# Designing a minibinder against a Knr4/Smi1-like protein

The target is a Knr4/Smi1-like domain-containing protein from Bacteroidales.

Target sequence: MSVIMNQKKEILEKLAFIRRHKEFASFGVKEQEVSYNPCLSEEDIKGFEHKHCITLPDDYRTFISEIGNGGFGPGYGLLPLDKAIVDFKLRDKPNISLNEKFPYQDSWNEEWITSFNWNEGYPETEIVNAYISTAHIAGCLQISHFGHGCTFLLVVNGNEKGHIWFDGRADYSGLVPKLKDGQRISFIEWYVTFLDMEIENINESLTHSTTA

Starting binder sequence: GFKPDKEDMKKVQKQYEEFDKELYEKDDKDSEESQLKYIDFGQKIVDNLAKAFKENGLSDEDNLKNDGMEFLKAVEKEKKKDMFSDDELKAMGL

Structure prediction before any mutation:
């Protein structure tokens, strides 16, 4: 039995627990259907990989083929693959250039942000447009909306391939790798951590929810 | 009365949540501006916070928007604290 098959069973059991106790869940979870979209076929995934000249990280590839092509997840949920490749936040809705390497190895932000004097005004539109350019997230899939215009990224090309990053440019937070105990975190580690944190929150609410 | 506390942070969070729903229920042409719309929305929030700081005597005239931005950063930190470590938050400038 593969590690992914054991993780699938565990994930589905955690999903059932969360669905059963949804009234005690966090706000984002309460707003979601606690289910997954239909999986992609091997042919669909191979077609996507061929078209964009990449190979998807193994754990994510297995998730979308065996568990679901998006659905229940962090923030407002996991985006399906055909939406995750699109920078929906820009007018032209361009595809993110997956065959280009993600340019960052460590957290990045523009230098002007840390010293900006907001009392003198807000940044010029041209400066903001450069800051939110799709070029900064080349080689990434936008796999989840966190909220506040921020997203979670899965790197599919470059030295950070397979890792989760946070795109916080909409609130001037820059691009930040997701870490666990100082280490980069994979898609499946990030996703299971989300489920475990939500289960813990539900259990804490169950313990303290003794009043009418 | 405005008392820059966790209750006021939750009110700002709720405004963002309602804005999230408004934007993601619109068609594709409206989503083209979502990052700019969030940045513009954040600026409106800071303007409203600066006004509240002034009306309640909580900030000097030449620091109103800077103090409003610090409060908005505190709101963003509070939303993120359950998912991000202190080191990650520091990397975000929070």
């Amino acid at each position: 039995m593969s590690v992914i098959m054991n993780q699938k069973k565990e994930i589905l059991e955690k999903l059932a627990f969360i669905r059963r106790h949804k009234e005690f869940a966090s706000f984002g979870v309460k707003e979601q259907e606690v289910s997954y979209n239909p999986c992609l076929s091997e042919e669909d995934i191979k077609g996507f990989e061929h078209k964009h000249c990449i190979t998807l990280p193994d754990d994510y590839r297995t998730f979308i083929s065996e568990i679901g092509n998006g659905g229940f997840g962090p923030g407002y949920g996991l985006l399906p693959l055909d939406k995750a490749i699109v920078d929906f936040k820009l007018r032209d809705k361009p595809n993110i250039s997956l065959n280009e390497k993600f340019p960052y190895q460590d957290s990045w932000n523009e230098e002007w942000i840390t010293s900006f004097n907001w009392n003198e005004g807000y940044p010029e539109t041209e400066i903001v447009n450069a800051y939110i350019s799709t070029a900064h997230i080349a080689g990434c899939l936008q796999i989840s909306h966190f909220g506040h215009g921020c997203t979670f990224l899965l790197v599919v090309n470059g030295n950070e391939k397979g890792h989760i990053w946070f795109d916080g440019r909409a609130d001037y937070s820059g691009l930040v790798p997701k870490l666990k105990d100082g280490q980069r975190i994979s898609f499946i580690e990030w996703y299971v951590t989300f489920l475990d944190m939500e289960i813990e929150n539900i259990n804490e609410s169950l313990t303290h929810s003794t009043t009418a | 009365g405005f008392k820059p506390d966790k209750e006021d942070m939750k009110k700002v969070q709720k405004q963002y949540e309602e804005f999230d729903k408004e934007l993601y229920e619109k068609d594709d042409k409206d989503s083209e501006e979502s990052q700019l719309k969030y940045i513009d929305f954040g600026q409106k929030i800071v303007d409203n916070l600066a006004k509240a700081f002034k009306e309640n005597g909580l900030s000097d005239e030449d620091n109103l928007k800077n103090d409003g931005m610090e409060f908005l950063k505190a709101v963003e930190k509070e939303k993120k604290k359950d998912m991000f470590s202190d080191d990650e938050l520091k990397a975000m400038g929070l």

All structures and outcomes here are computer predictions, and none has been confirmed by experiment.

## Y38W/F84N

The Y38W/F84N change seems to hurt predicted binding badly. In the starting binder, Y38 on helix 2 rests against target H148 and G149, while F84, in the loop after helix 3, lies against target F152, F166 and K178. The mutant has no reliable bound structure from which to read new contacts. Asparagine is a small, polar substitute for a ring among aromatic neighbors, and tryptophan may crowd its site, so either could be responsible. The starting binder remains the working design.

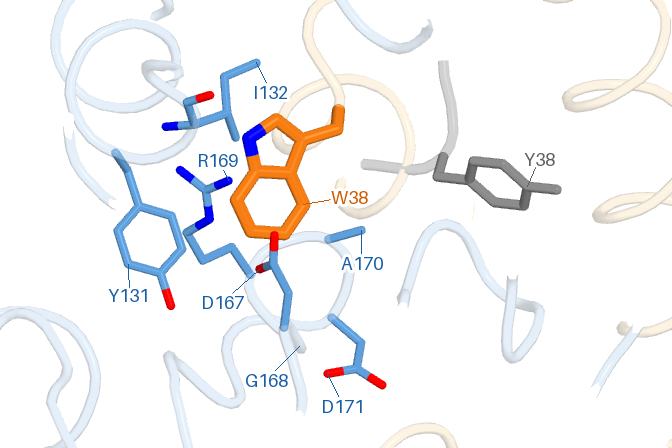
Y38W, with the mutant overlaid on the earlier pose near target Y131, I132 and D167 to D171; the old side chain is gray, the new one orange and the target's residues blue. Here and below, any dashes link polar atoms that lie close in one sampled model; a bond that most other predictions lack is treated as absent in the text.

## Y24L/S34W

Per the model, Y24L/S34W probably boosts affinity for the target. On binder helix 1, L24 keeps the tyrosine's contact with target H145 and adds target Y76. On helix 2, S34 only grazed target F88 and K89, whereas W34 packs against both, reaches H145 and G149, and hydrogen-bonds to the F88 backbone. The large indole plausibly fills space that serine left empty, though the leucine may contribute too. This mutant becomes the working design.

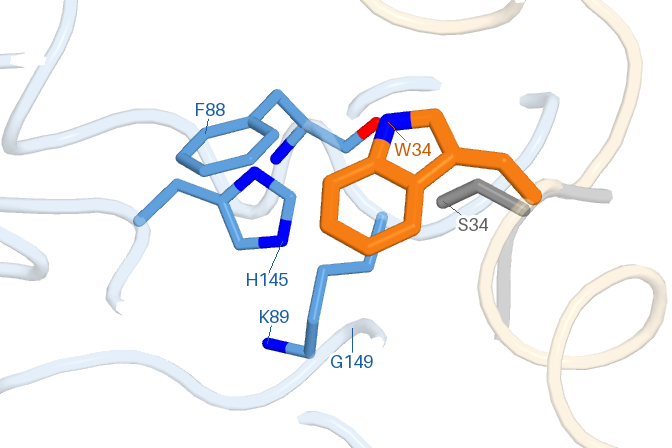
S34W beside target F88, K89, H145 and G149.

## L64F/K65A

With L64F/K65A, predicted binding weakens sharply. Both positions lie on binder helix 3. F64 hardly reaches target N119, just like the leucine, and A65 keeps the lysine's packing on target W118 and N119 and its backbone hydrogen bond. Binder K21 and W34 lose some contacts farther away, but the local contacts do not explain the drop. Neither mutation is kept.

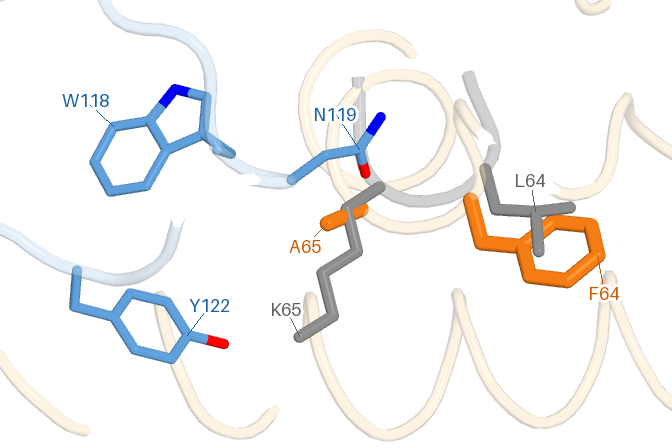
L64F and K65A near target W118, N119 and Y122.

## Y38H/K80R/M92P

Upon Y38H/K80R/M92P, the complex is predicted to form far less readily. Binder H38 still meets target H148 and G149 but loses the contact Y38 makes with H145 in the working design. On helix 3, R80 preserves the lysine's packing and its salt bridge with target D171, and adds a hydrogen bond to S173.

On helix 4, P92 gives up the methionine's packing against target F166, S173 and V176, and neighboring binder A91 also leaves V176. Proline is short and disrupts helices, making it a plausible culprit, although it is not tested alone. The working design stays as it is.

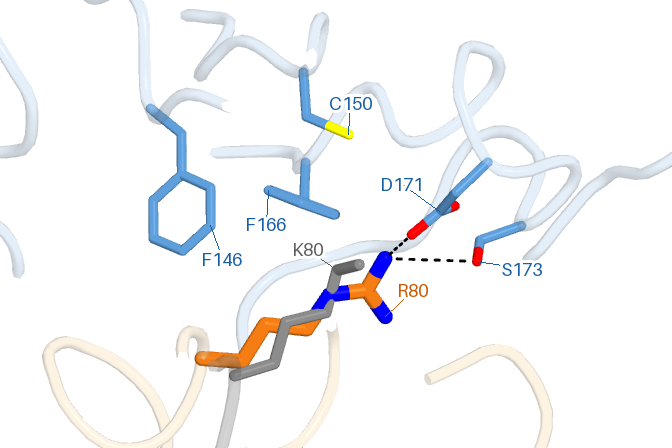
K80R among target F146, F166, D171 and S173.

## E76S/D82M

The E76S/D82M change seems to do little to predicted binding. Binder E76, on helix 3, hydrogen-bonds to target H148 but sits close to the like-charged target D171. Serine removes that repulsion and hydrogen-bonds to D171, while losing H148, so gain and loss may cancel. Binder position 82 only brushes target M197 with either side chain. The pair is not carried forward.

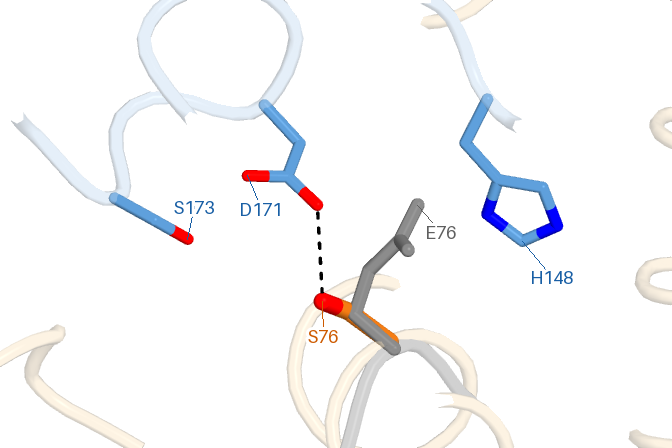
E76S near target H148, D171 and S173.

## L24Y/E32H/F84N

Per the model, L24Y/E32H/F84N probably lowers affinity a great deal, and no dependable pose emerges. The mutant undoes L24, replaces the helix 2 glutamate that lies against target R91, and removes the ring that meets target F146, F152, F166 and K178. Both mutants containing F84N lack a reliable pose, which suggests that this aromatic patch needs a hydrophobic partner. All three mutations are discarded.

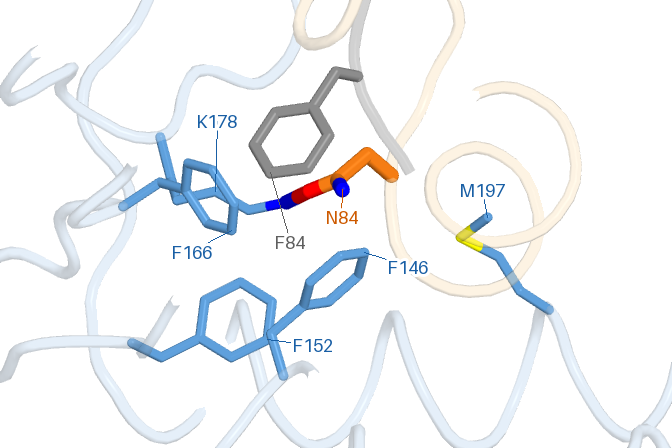
F84N at the site formed by target F146, F152, F166, K178 and M197.

## Q43V/D62L

With Q43V/D62L, binding is expected to weaken greatly. Binder Q43, on helix 2, packs against target Y122 and makes a backbone hydrogen bond to it, while the backbone of loop residue D62 bonds to target N119. Neither replacement holds a steady contact. Since backbone bonds vanish too, the mutations may alter how this part of the binder sits; valine, for instance, suits a helix less well than glutamine. The working design is unchanged.

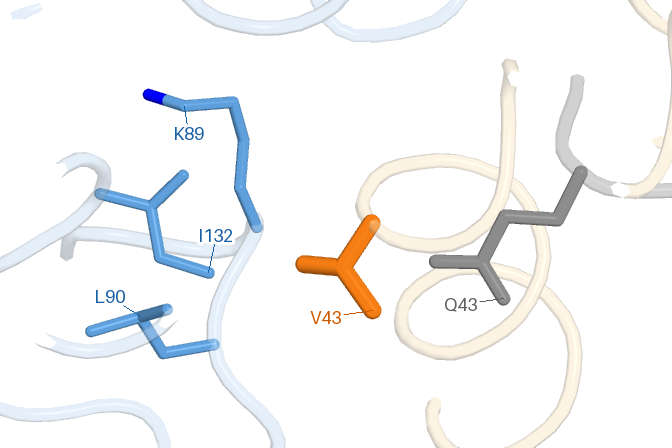
Q43V, with the old binder overlaid on the new pose and target K89, L90 and I132 drawn.

## K21N/K79Y

Upon K21N/K79Y, the modelled complex forms about as readily as before. On binder helix 1, the shorter, neutral N21 loses the lysine's salt bridge with target E31 and most of its contact with target F27. On helix 3, Y79 keeps the packing against target F146, G147 and H148 and adds a hydrogen bond to the F146 backbone. The effects may offset each other, or both may be small. Neither mutation is adopted.

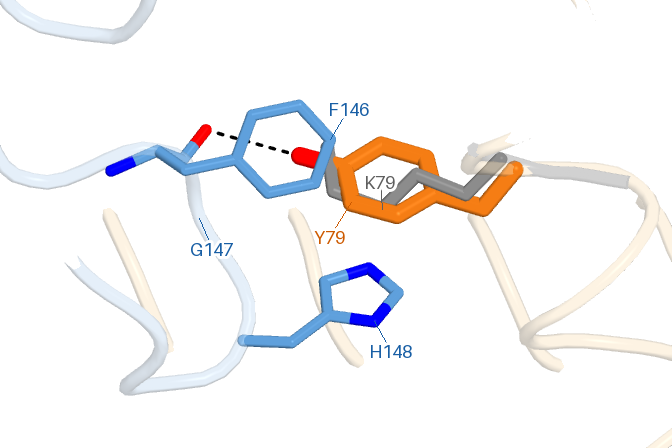
K79Y against target F146, G147 and H148.

## Y38H/Q43W

The Y38H/Q43W change seems to hurt considerably in the prediction. Binder H38 again loses target H145, though it hydrogen-bonds to the H148 backbone. W43 retains target Y122, extends to P123 and V128, and hydrogen-bonds to Y172. Meanwhile, binder D20 loses its hydrogen bond to target Y76, and W34 leaves target F88 and H145. New contacts at one site may thus come at the expense of fit elsewhere. The mutant is set aside.

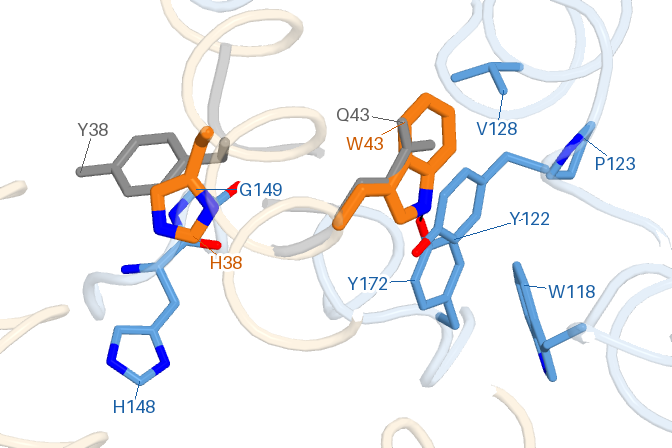
Q43W and Y38H with target Y122, P123, V128, H148, G149 and Y172.

## Q13K/Q43I/E61A

Per the model, Q13K/Q43I/E61A probably lowers affinity substantially. Binder Q13, on helix 1, only skims target H148, and K13 finds no stable partner. I43 still packs on target Y122 but lacks the backbone hydrogen bond, and A61 loses the loop's backbone bond to target N119. As with Q43V/D62L, a β-branched residue at 43 accompanies a loop mutation, so their effects cannot be separated. None is retained.

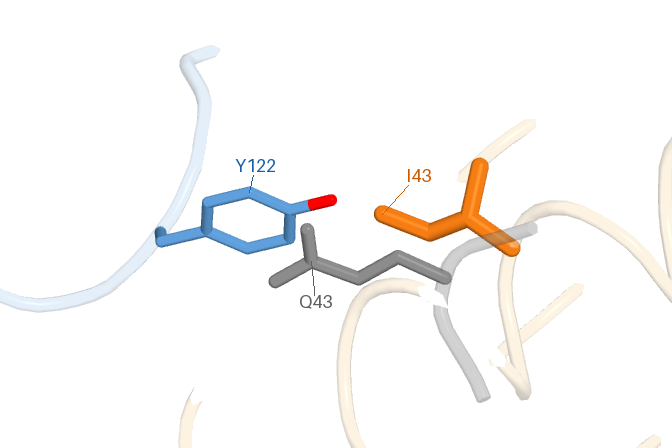
Q43I near target Y122, with the old binder overlaid on the new pose.

## E76F/F84W

With E76F/F84W, predicted binding holds roughly steady. Binder F76 packs on target H148 and D171, shedding both the charge repulsion and the hydrogen bond to H148. W84 meets the same target residues as the phenylalanine: F146, F152, F166 and K178. This fits a site that accepts aromatic rings, with no evident reward for a larger one. The working design keeps E76 and F84.

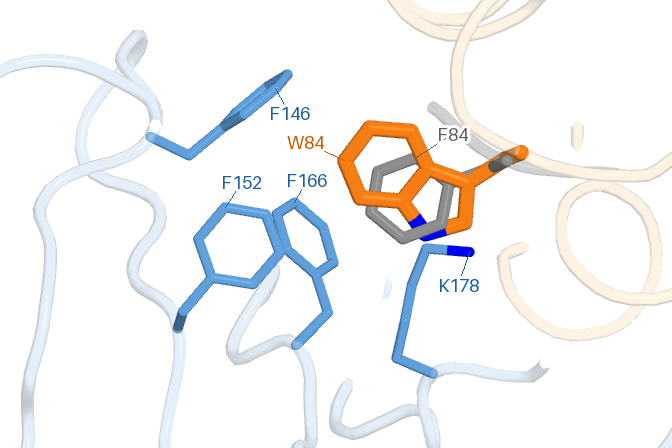
F84W among target F146, F152, F166 and K178.

## M69F/K79Y

Upon M69F/K79Y, the complex is expected to form less readily. On binder helix 3, F69 adds target I113 and Y172 to the methionine's contact with W118, while Y79 meets target F146 and H148 but not G147. The pose shifts, and binder K21, E33 and W34 lose contacts. Because K79Y appeared earlier in a neutral mutant, the bulkier ring at 69 is the likelier cause, though this is an inference. The pair is dropped.

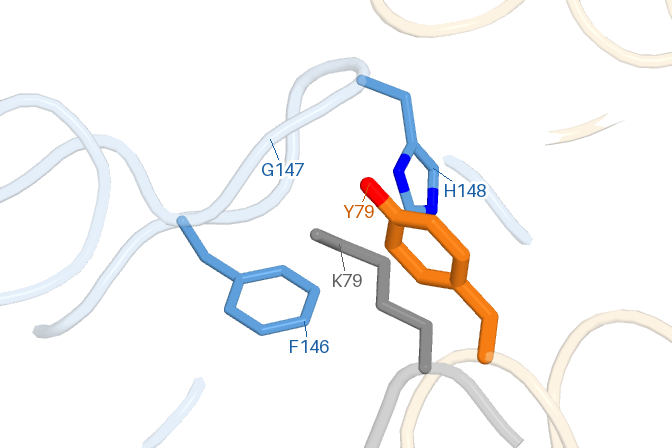
K79Y near target F146, G147 and H148.

## E61Y/K65E

The E61Y/K65E change seems to hurt severely, and the model cannot place the binder reliably. In the working design, binder E61 and K65 both make backbone hydrogen bonds to target N119, and K65 packs on W118 and N119. A bulky ring in the loop or a charge reversal on helix 3 could unsettle this arrangement, but there are no new contacts to check. Neither is kept.

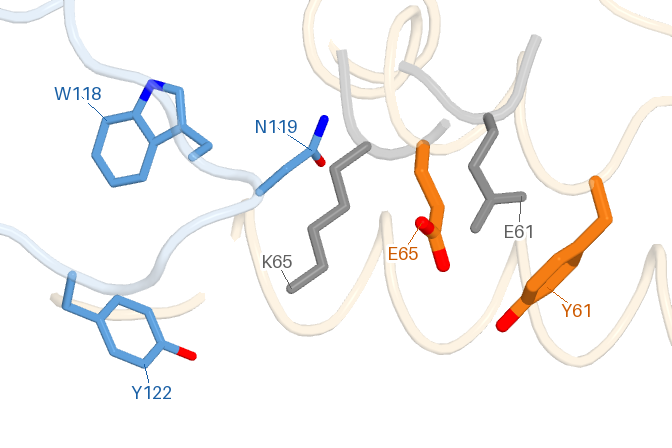
K65E and E61Y near target W118, N119 and Y122.

## S31N/E76R/K80R

Per the model, S31N/E76R/K80R probably boosts affinity. Binder R76 replaces repulsion from target D171 with a salt bridge and a hydrogen bond to its backbone. R80 keeps its own bridge to D171 and again adds a bond to target S173. Mutants with serine or phenylalanine at 76 were neutral, so supplying the opposite charge may matter more than merely removing the acid.

On helix 2, S31 scarcely met the target, whereas N31 packs on target V86 and T134. Nearby, binder D27 gains a salt bridge with target K83 and binder E32 reaches target I132 and S133, while W34 loses F88. The credit cannot be assigned to one mutation, and all three enter the working design.

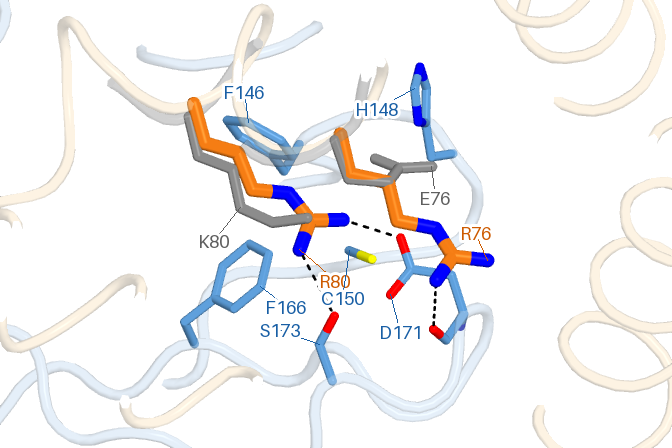
K80R and E76R around target D171, with F146, H148, F166 and S173 nearby.

## Y38F/Q43R/R76F

With Y38F/Q43R/R76F, modelled binding weakens. Binder F38 keeps the tyrosine's packing on target H148 and G149, and R43 keeps target Y122 while adding a hydrogen bond to the P123 backbone. F76 gains packing on H148 but forfeits the salt bridge and hydrogen bond to target D171. That loss is a plausible cause, although the bridge from binder D27 to target K83 also disappears. The working design stands.

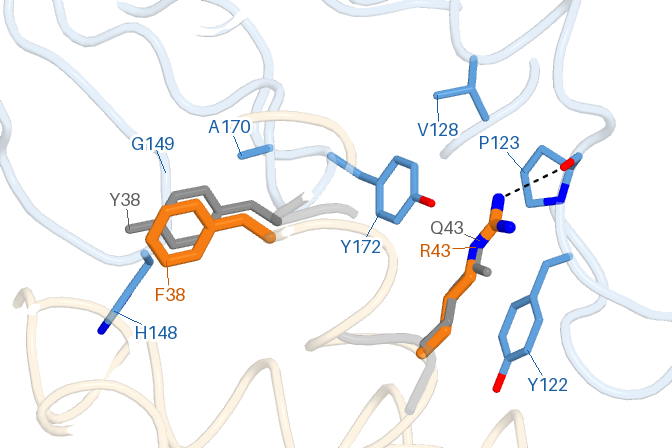
Q43R and Y38F with target Y122, P123, H148 and G149.

## E32Q/W34Q/K79M

Upon E32Q/W34Q/K79M, the complex is predicted to form about as readily. Binder E32 touches target L90, K93 and I132 to T134, whereas Q32 keeps only I132. Q34 nearly loses target H145, and M79 keeps target H148 but not F146. The contacts do not explain why these losses cost so little, but the result suggests that W34 is dispensable in this background. The mutations are not adopted.

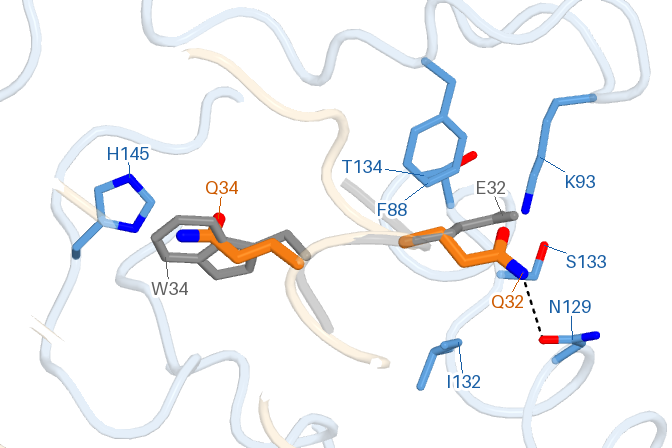
E32Q and W34Q near target K93, I132, S133, T134 and H145.

## The final design

The best design overall carries Y24L/S31N/S34W/E76R/K80R. Its interface is confidently modelled, and it is predicted to bind far better than the starting binder.

Final binder sequence: GFKPDKEDMKKVQKQYEEFDKELLEKDDKDNEEWQLKYIDFGQKIVDNLAKAFKENGLSDEDNLKNDGMEFLKAVRKEKRKDMFSDDELKAMGL

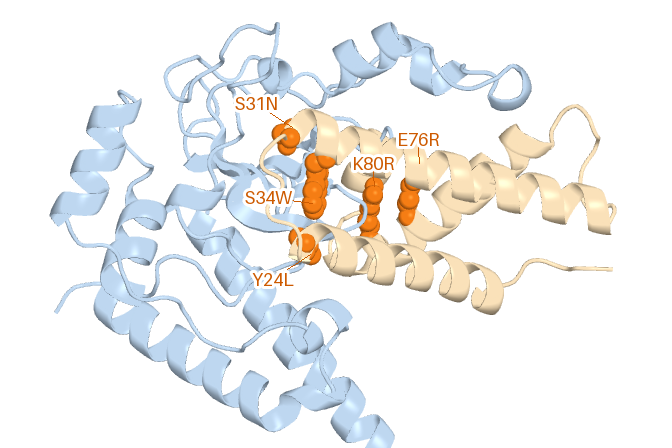
The whole final complex, with the target in pale blue, the binder in pale orange and the side chains that differ from the start as orange spheres.

## What this target wants from a binder

The predictions favor hydrophobic side chains at binder positions 83, 84 and 92, covering target F146, F152 and F166. Phenylalanine or tryptophan suits position 84. Beside this patch, they favor positive charge facing target D171, supplied by arginines at 76 and 80.

Around target Y76 and H145 to G149, the favored binder has D20 for hydrogen bonds and L24 and Y38 for packing. N31 adds packing on target V86 and T134, while positions 32, 34 and 79 appear more forgiving. Binder Q43 against target Y122, and residues 61 to 66 against target W118 and N119, are best left alone, since every mutant touching them fares worse.

The predictions argue against asparagine at 84, proline at 92, histidine or tryptophan at 38, β-branched residues at 43 and phenylalanine at 69. Each appears only alongside other mutations, so these are cautions rather than isolated effects.